Biochemist: The target is ferredoxin from Geobacteraceae: MTKAPLVDKDVCISCGLCVDNIPDVFRFDDDNKAECFDPNGAAEDVIQSDAIDACPVSCISWSTDPDYLKSFA

The starting antibody Fv, with heavy (HC) and light (LC) chains each numbered sequentially, is: VH: QVQLVQSGAEVKKPGASVKVSCKASGYNIARDSTHWVRQAPGQGLEWMGRIGDFDGDTKYAPRLQDRVTMTRDTSTSTVYMELSSLRSEDTAVYYCARSIRSNPDQPSVWGQGTTVTVSS VL: DVVMTQSPLSLPVTLGQPASISCKSSQSLQNEYGYNWLNWFQQRPGQSPRRLIYKASNRDSGVPDRFSGSGSGTDFTLKISRVEAEDVGVYYCMQNFEEPKTFGQGTRLEIK

Predicted starting complex, target first:
């Protein structure tokens, strides 16, 4: 895995769009912000089109941070 | 499979501090928030605060924020809650809990509880 | 802080009969997108709490379907369609709409 979607929780408005569109990748956290729980739950182009591009506040981006990527192991 | 195991019971005098540990297994503590909730004898549940998932940000209940500190050690998969300046009203069972989830992908997981008794 | 008020505080029920627990919040728990940030927990005697319901009406994994949650805004209900002996314990509602997260005072369910 070379990248994973990362939600900026300070920007997230809790609209639920990414969670509803790709429930195999995104969930709500305990502060009602979206977060990625499984970056392999959908194809990268689906994550791009249906979450990253679709987010009304553009709070989701691809991260290559090695510590972030290791956290999914 | 997923489990939270807490440190043993503590007896403390007023004015002392207590540090309770919560060891996680079966998941990465950087992937979920860890909450601390306490329950005084015969009383209900009181949320104390949480330590966040990846970035480790903390949020504390305002009533406790001057006395509580939550930390973690990802290398040992352990979360800590320290409460200072103990009073008799702090006598309670202290629970750690994996994420109070809004959308489940796994069942609710709580530690077994740690009894802290504050007496002179 | 958001105050959570449960009723009744004590609920004796005959085995096999339904039970209903009310939870009212001092402010709306519904966000502008329609999500109701209200949870229900069960604490059996001598055990840690266990979540039953999240987002007002969604059952947690492994929770029997005799448990259901309903309501919105400030008024919420937990129902047990047919009470079983294992349902004895204290039930708490909890809001996670804003901080600090707060619980109701609890409803003790007993078999009479």

Structural biologist: Every structure and binding effect here is computed, not measured.

Biochemist: What happens with R to M at HC position 31, together with W to N at LC position 37?

Structural biologist: Predicted binding is weaker. HC R31 hydrogen-bonds to target R27 and C36 and rests against S71 and F72, while LC W37 lies against target F28 and N32. The variant cannot be placed reliably, so its contacts are unknown, and neither change can be blamed alone.

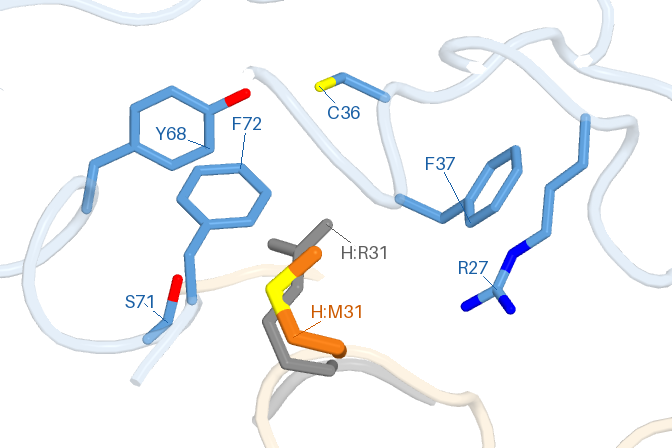
R to M at HC position 31 near target R27, C36, S71 and F72, with the old side chain gray, the new one orange and target residues blue. Only one of the repeated predictions is pictured each time, with dashes for its possible hydrogen bonds; a bond that most other predictions lack is treated as absent in the text.

Biochemist: And D to T at HC position 105?

Structural biologist: It scores level with the start, which remains the working design. Threonine gives up the salt bridge to target R27 but still touches F37, so that bridge seems dispensable.

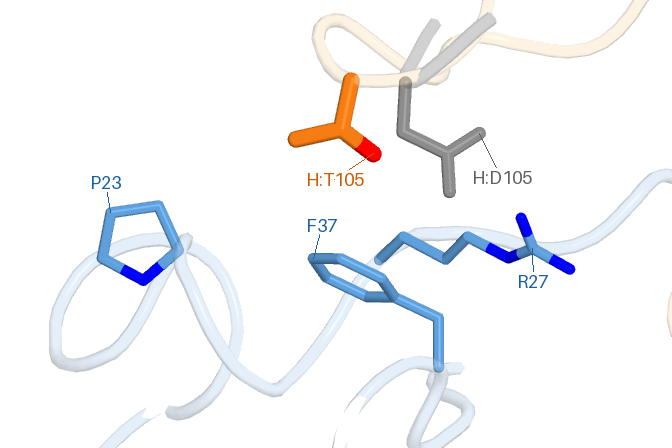
D to T at HC position 105, with target R27 and F37.

Biochemist: What about R to G at HC position 101?

Structural biologist: Predicted affinity increases, and this becomes the working design. Arginine puts a positive charge near target R27. Glycine removes it and keeps the backbone hydrogen bond to target D30. The useful contact needs no side chain, so shedding charge and bulk probably helps.

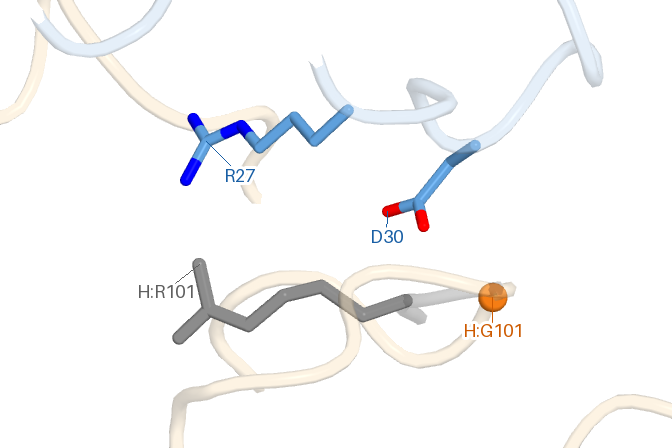
R to G at HC position 101, with target R27 and D30.

Biochemist: How does G to E at HC position 101 fare?

Structural biologist: Computed binding goes down, so glycine stays. The backbone bond to target D30 persists, and HC Q106 even gains a hydrogen bond to target R27. The contacts don't explain the drop. Since either charge does worse than glycine, small size or backbone freedom may be what matters.

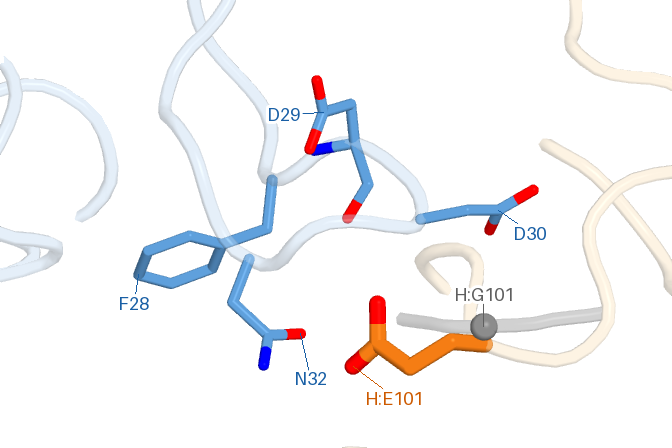
G to E at HC position 101, with target D29 and D30.

Biochemist: What does W to P at LC position 37 do?

Structural biologist: It scores below the working design. Proline touches target N32 but not F28. LC Y33 picks up F28, yet hydrogen bonds from HC R31 to target R27 and from LC N31 to target S14 disappear. Removing the broad indole ring seems to shift both chains' fit.

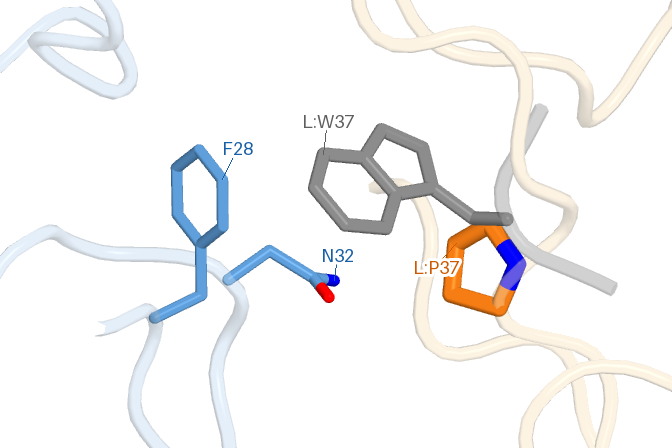
W to P at LC position 37, with target F28 and N32.

Biochemist: Suppose D to T at HC position 105 comes with N to H at LC position 96?

Structural biologist: That design is expected to be a stronger binder, and both changes carry forward. HC T105 sits against target F37, which aspartate only grazes in this background. LC H96 keeps asparagine's backbone and side-chain hydrogen bonds to target N32. Threonine alone made little difference earlier, which hints at histidine, but the background differed, so the credit stays with the pair.

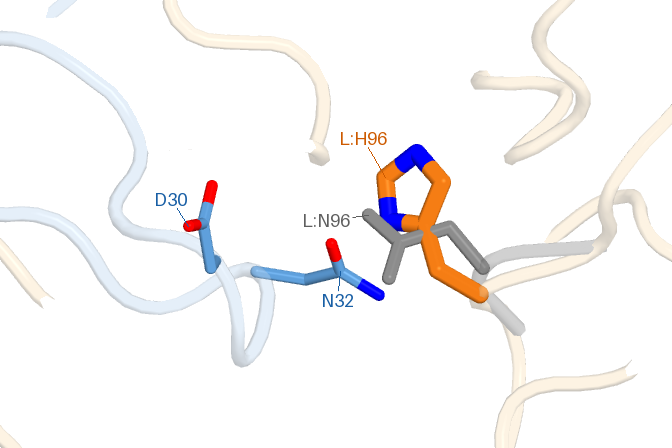
N to H at LC position 96, with target D30 and N32.

Biochemist: And N to L at LC position 31?

Structural biologist: Predicted binding is much weaker. Asparagine hydrogen-bonds to the backbone of target S14, whereas leucine, similar in size but nonpolar, only brushes I13. LC Y33 also loses contact with target S14 and C15, suggesting that the bond holds this loop in place.

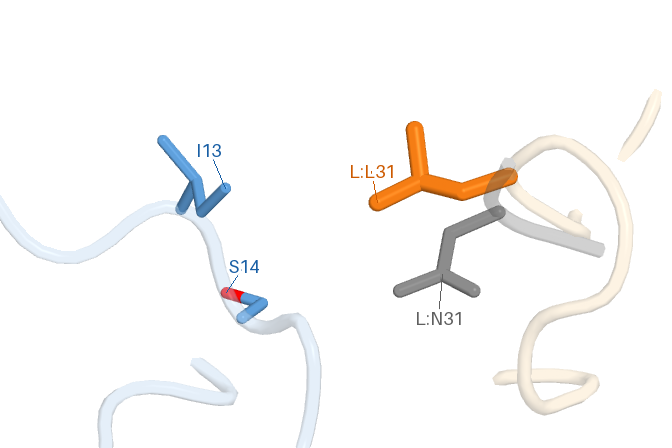
N to L at LC position 31, with target I13 and S14.

Biochemist: What comes of H to W at LC position 96?

Structural biologist: Predicted affinity decreases. Tryptophan touches target D30 and bonds to its backbone, but gives up the side-chain hydrogen bond to target N32. LC K101 also loses its bond to that D30 backbone. A smaller polar residue seems better matched here.

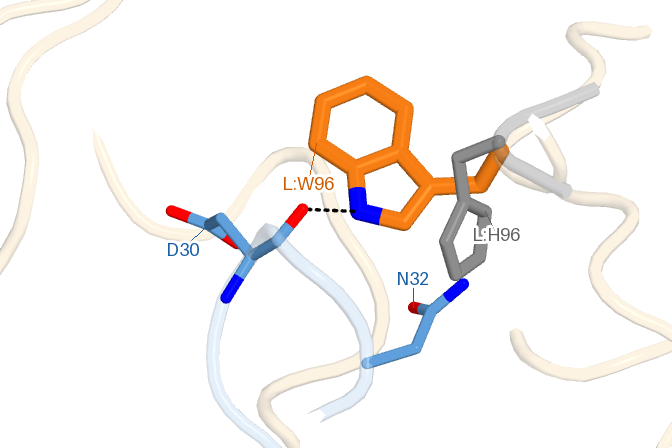
H to W at LC position 96, with target D30 and N32.

Biochemist: How about R to Y at HC position 31?

Structural biologist: This is expected to be a weaker binder. Tyrosine still lies against target S71, but the hydrogen bonds to R27, C36 and S71 go, as does contact with F72. HC D32 also loses its salt bridge to target R27. Arginine's reach and hydrogen-bond donors apparently outweigh its like charge near R27.

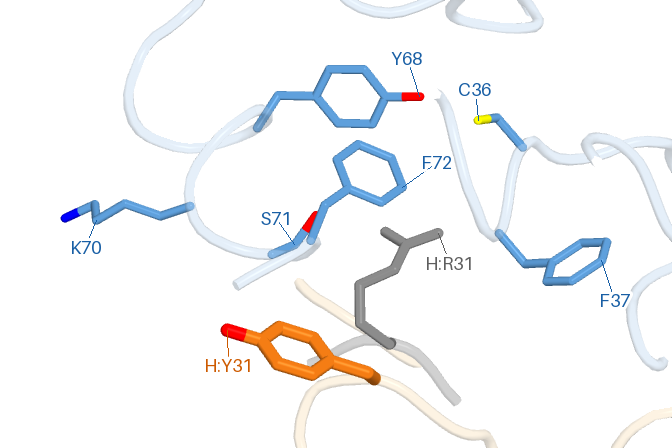
R to Y at HC position 31, with target C36, S71 and F72.

Biochemist: What of N to T at HC position 28, plus W to F at LC position 37?

Structural biologist: Computed binding goes down sharply. HC N28 grazes target S71, while threonine makes no lasting contact. LC F37 keeps target N32 but loses F28, as proline did. That lost aromatic packing plausibly contributes, though this design cannot separate the changes.

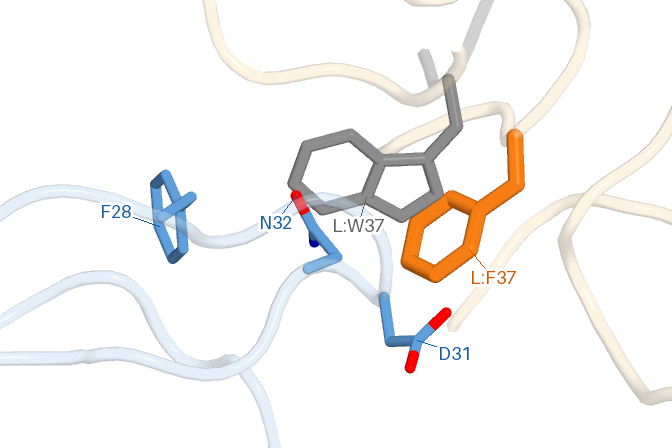
W to F at LC position 37, with target F28 and N32.

Biochemist: And A to L at HC position 30?

Structural biologist: Predicted binding is stronger, and leucine joins the working design. Alanine has no consistent contact, but leucine reaches target S71, and HC N103 gains a hydrogen bond to target R27. The longer side chain probably fills unused space.

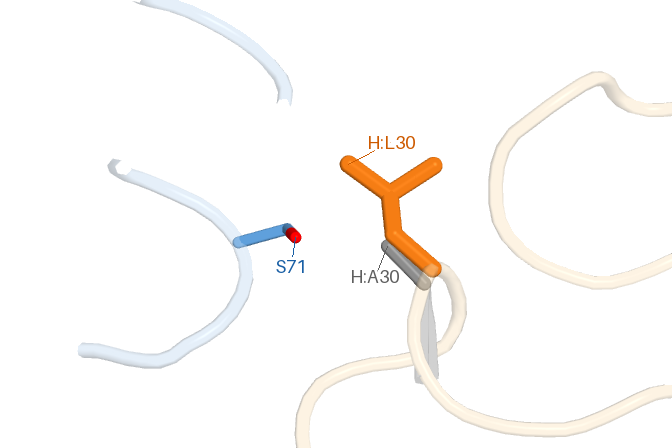
A to L at HC position 30, with target S71.

Biochemist: What happens with W to Y at LC position 37?

Structural biologist: The design scores below the working one. Tyrosine retains target N32 and misses F28, while HC N103 and T105 lose contacts with target R27. Being aromatic seems insufficient: spanning target F28 and N32 may take tryptophan's fused rings.

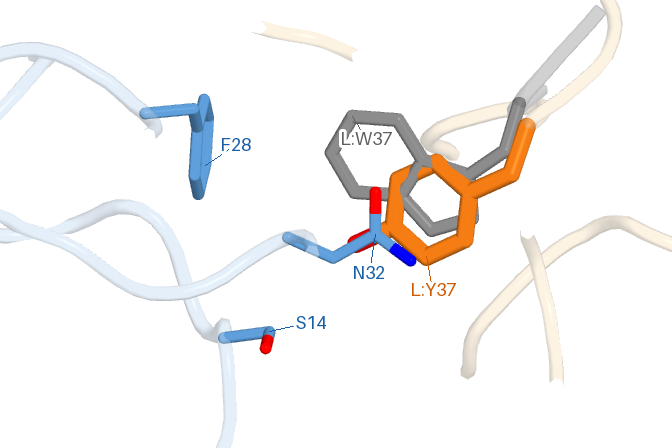
W to Y at LC position 37, with target S14, F28 and N32.

Biochemist: How does F to L at HC position 54 do?

Structural biologist: Predicted affinity decreases. Phenylalanine covers target D67, Y68 and S71 on a helix, whereas leucine reaches only Y68. HC L30 also comes away from target S71. A flat ring likely covers this surface better than a branched chain.

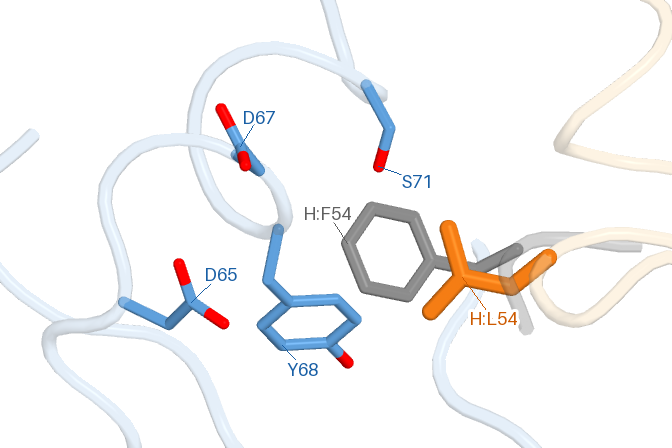
F to L at HC position 54, with target D67, Y68 and S71.

Biochemist: And N to T at HC position 28 by itself?

Structural biologist: Computed binding goes down. In the working design, asparagine hydrogen-bonds to the backbone of target S71. Threonine only skims that residue, probably because its hydroxyl has less reach. This change may therefore have contributed to the earlier paired loss.

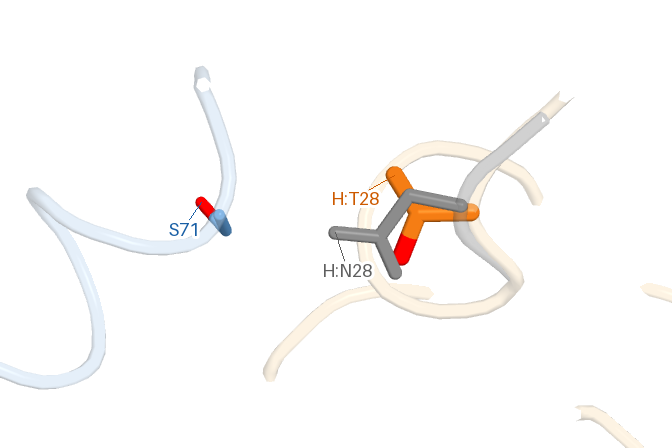
N to T at HC position 28, with target S71.

Biochemist: What about S to R at HC position 102, with F to M at LC position 97?

Structural biologist: Predicted binding is weaker. HC S102 lightly touches target F28 and D30. With arginine there, the backbone bonds to D30, but neighbouring HC N103 stops packing against target R27. Either residue at LC position 97 merely brushes target N32. The contacts offer no clear cause, and neither change is isolated.

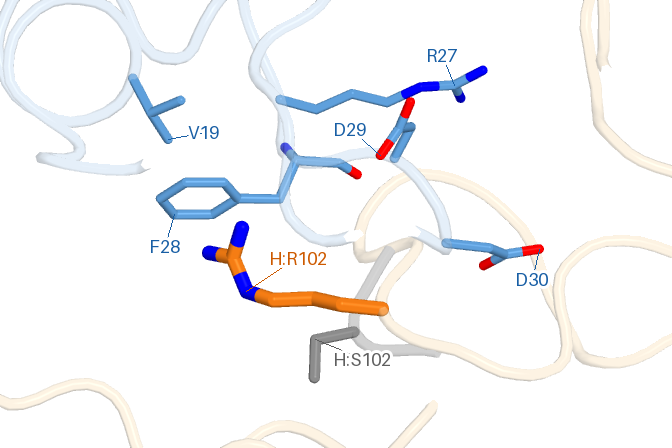
S to R at HC position 102, with target R27, F28 and D30.

Biochemist: And G to R at HC position 101?

Structural biologist: It scores below the working design. Arginine keeps the backbone bond to target D30 and lies against R27 and D29, and HC S33 and S99 gain bonds to target D30. But positive charge returns beside target R27, and HC N103 loses its hold on that residue. Repulsion and crowding may cost more than the added contacts repay.

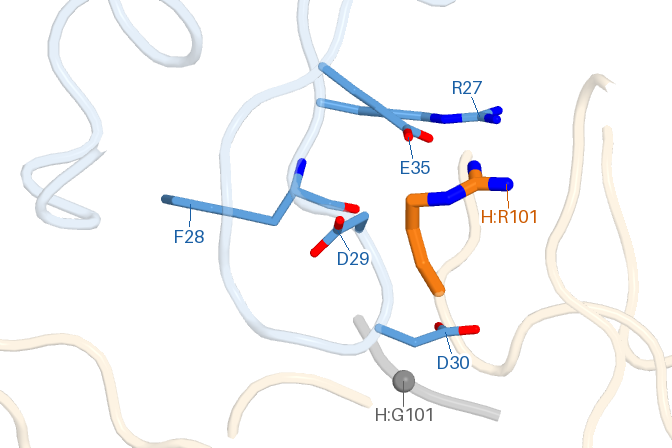
G to R at HC position 101, with the old binder laid onto the new pose beside target R27, D29 and D30.

Biochemist: Which design ranks highest overall?

Structural biologist: The one carrying HC L30, G101 and T105 with LC H96. Its predicted binding is far stronger than the start's, and its interface is modelled with moderate confidence: VH: QVQLVQSGAEVKKPGASVKVSCKASGYNILRDSTHWVRQAPGQGLEWMGRIGDFDGDTKYAPRLQDRVTMTRDTSTSTVYMELSSLRSEDTAVYYCARSIGSNPTQPSVWGQGTTVTVSS VL: DVVMTQSPLSLPVTLGQPASISCKSSQSLQNEYGYNWLNWFQQRPGQSPRRLIYKASNRDSGVPDRFSGSGSGTDFTLKISRVEAEDVGVYYCMQHFEEPKTFGQGTRLEIK

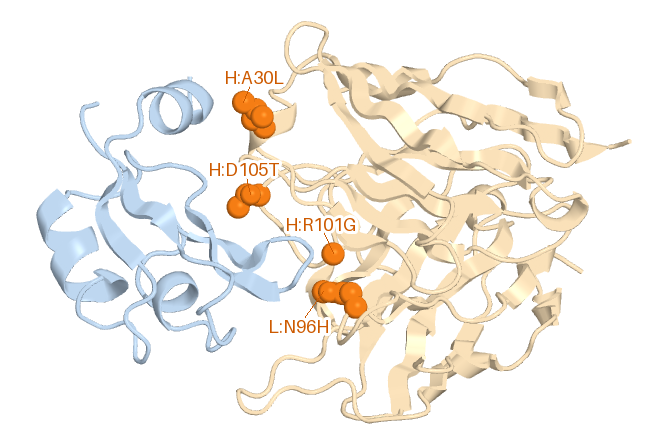
The whole final complex, with the target pale blue, the binder pale orange and side chains that differ from the start as orange spheres.

Biochemist: So what does this target want from a binder?

Structural biologist: Along the target helix from D67 to F72, the predictions favor an amide at HC N28, a longer nonpolar chain at HC L30, a long hydrogen-bond donor at HC R31 and an aromatic ring at HC F54. Around target R27, D30 and F37, they favor glycine at HC position 101 and accept threonine at 105. In the LC, they favor N31 bonding to target S14, W37 spanning target F28 and N32, and a compact polar residue such as H96 facing target N32.

The model also pairs HC D32 with target R27, HC D53 with target K9, and HC R50 and LC K101 with target D31, though no design changes those residues. The predictions argue against long charged side chains at HC position 101, smaller residues at LC position 37 or HC position 54, tryptophan at LC position 96, and replacements that sacrifice the hydrogen bonds of HC N28, HC R31 or, especially, LC N31.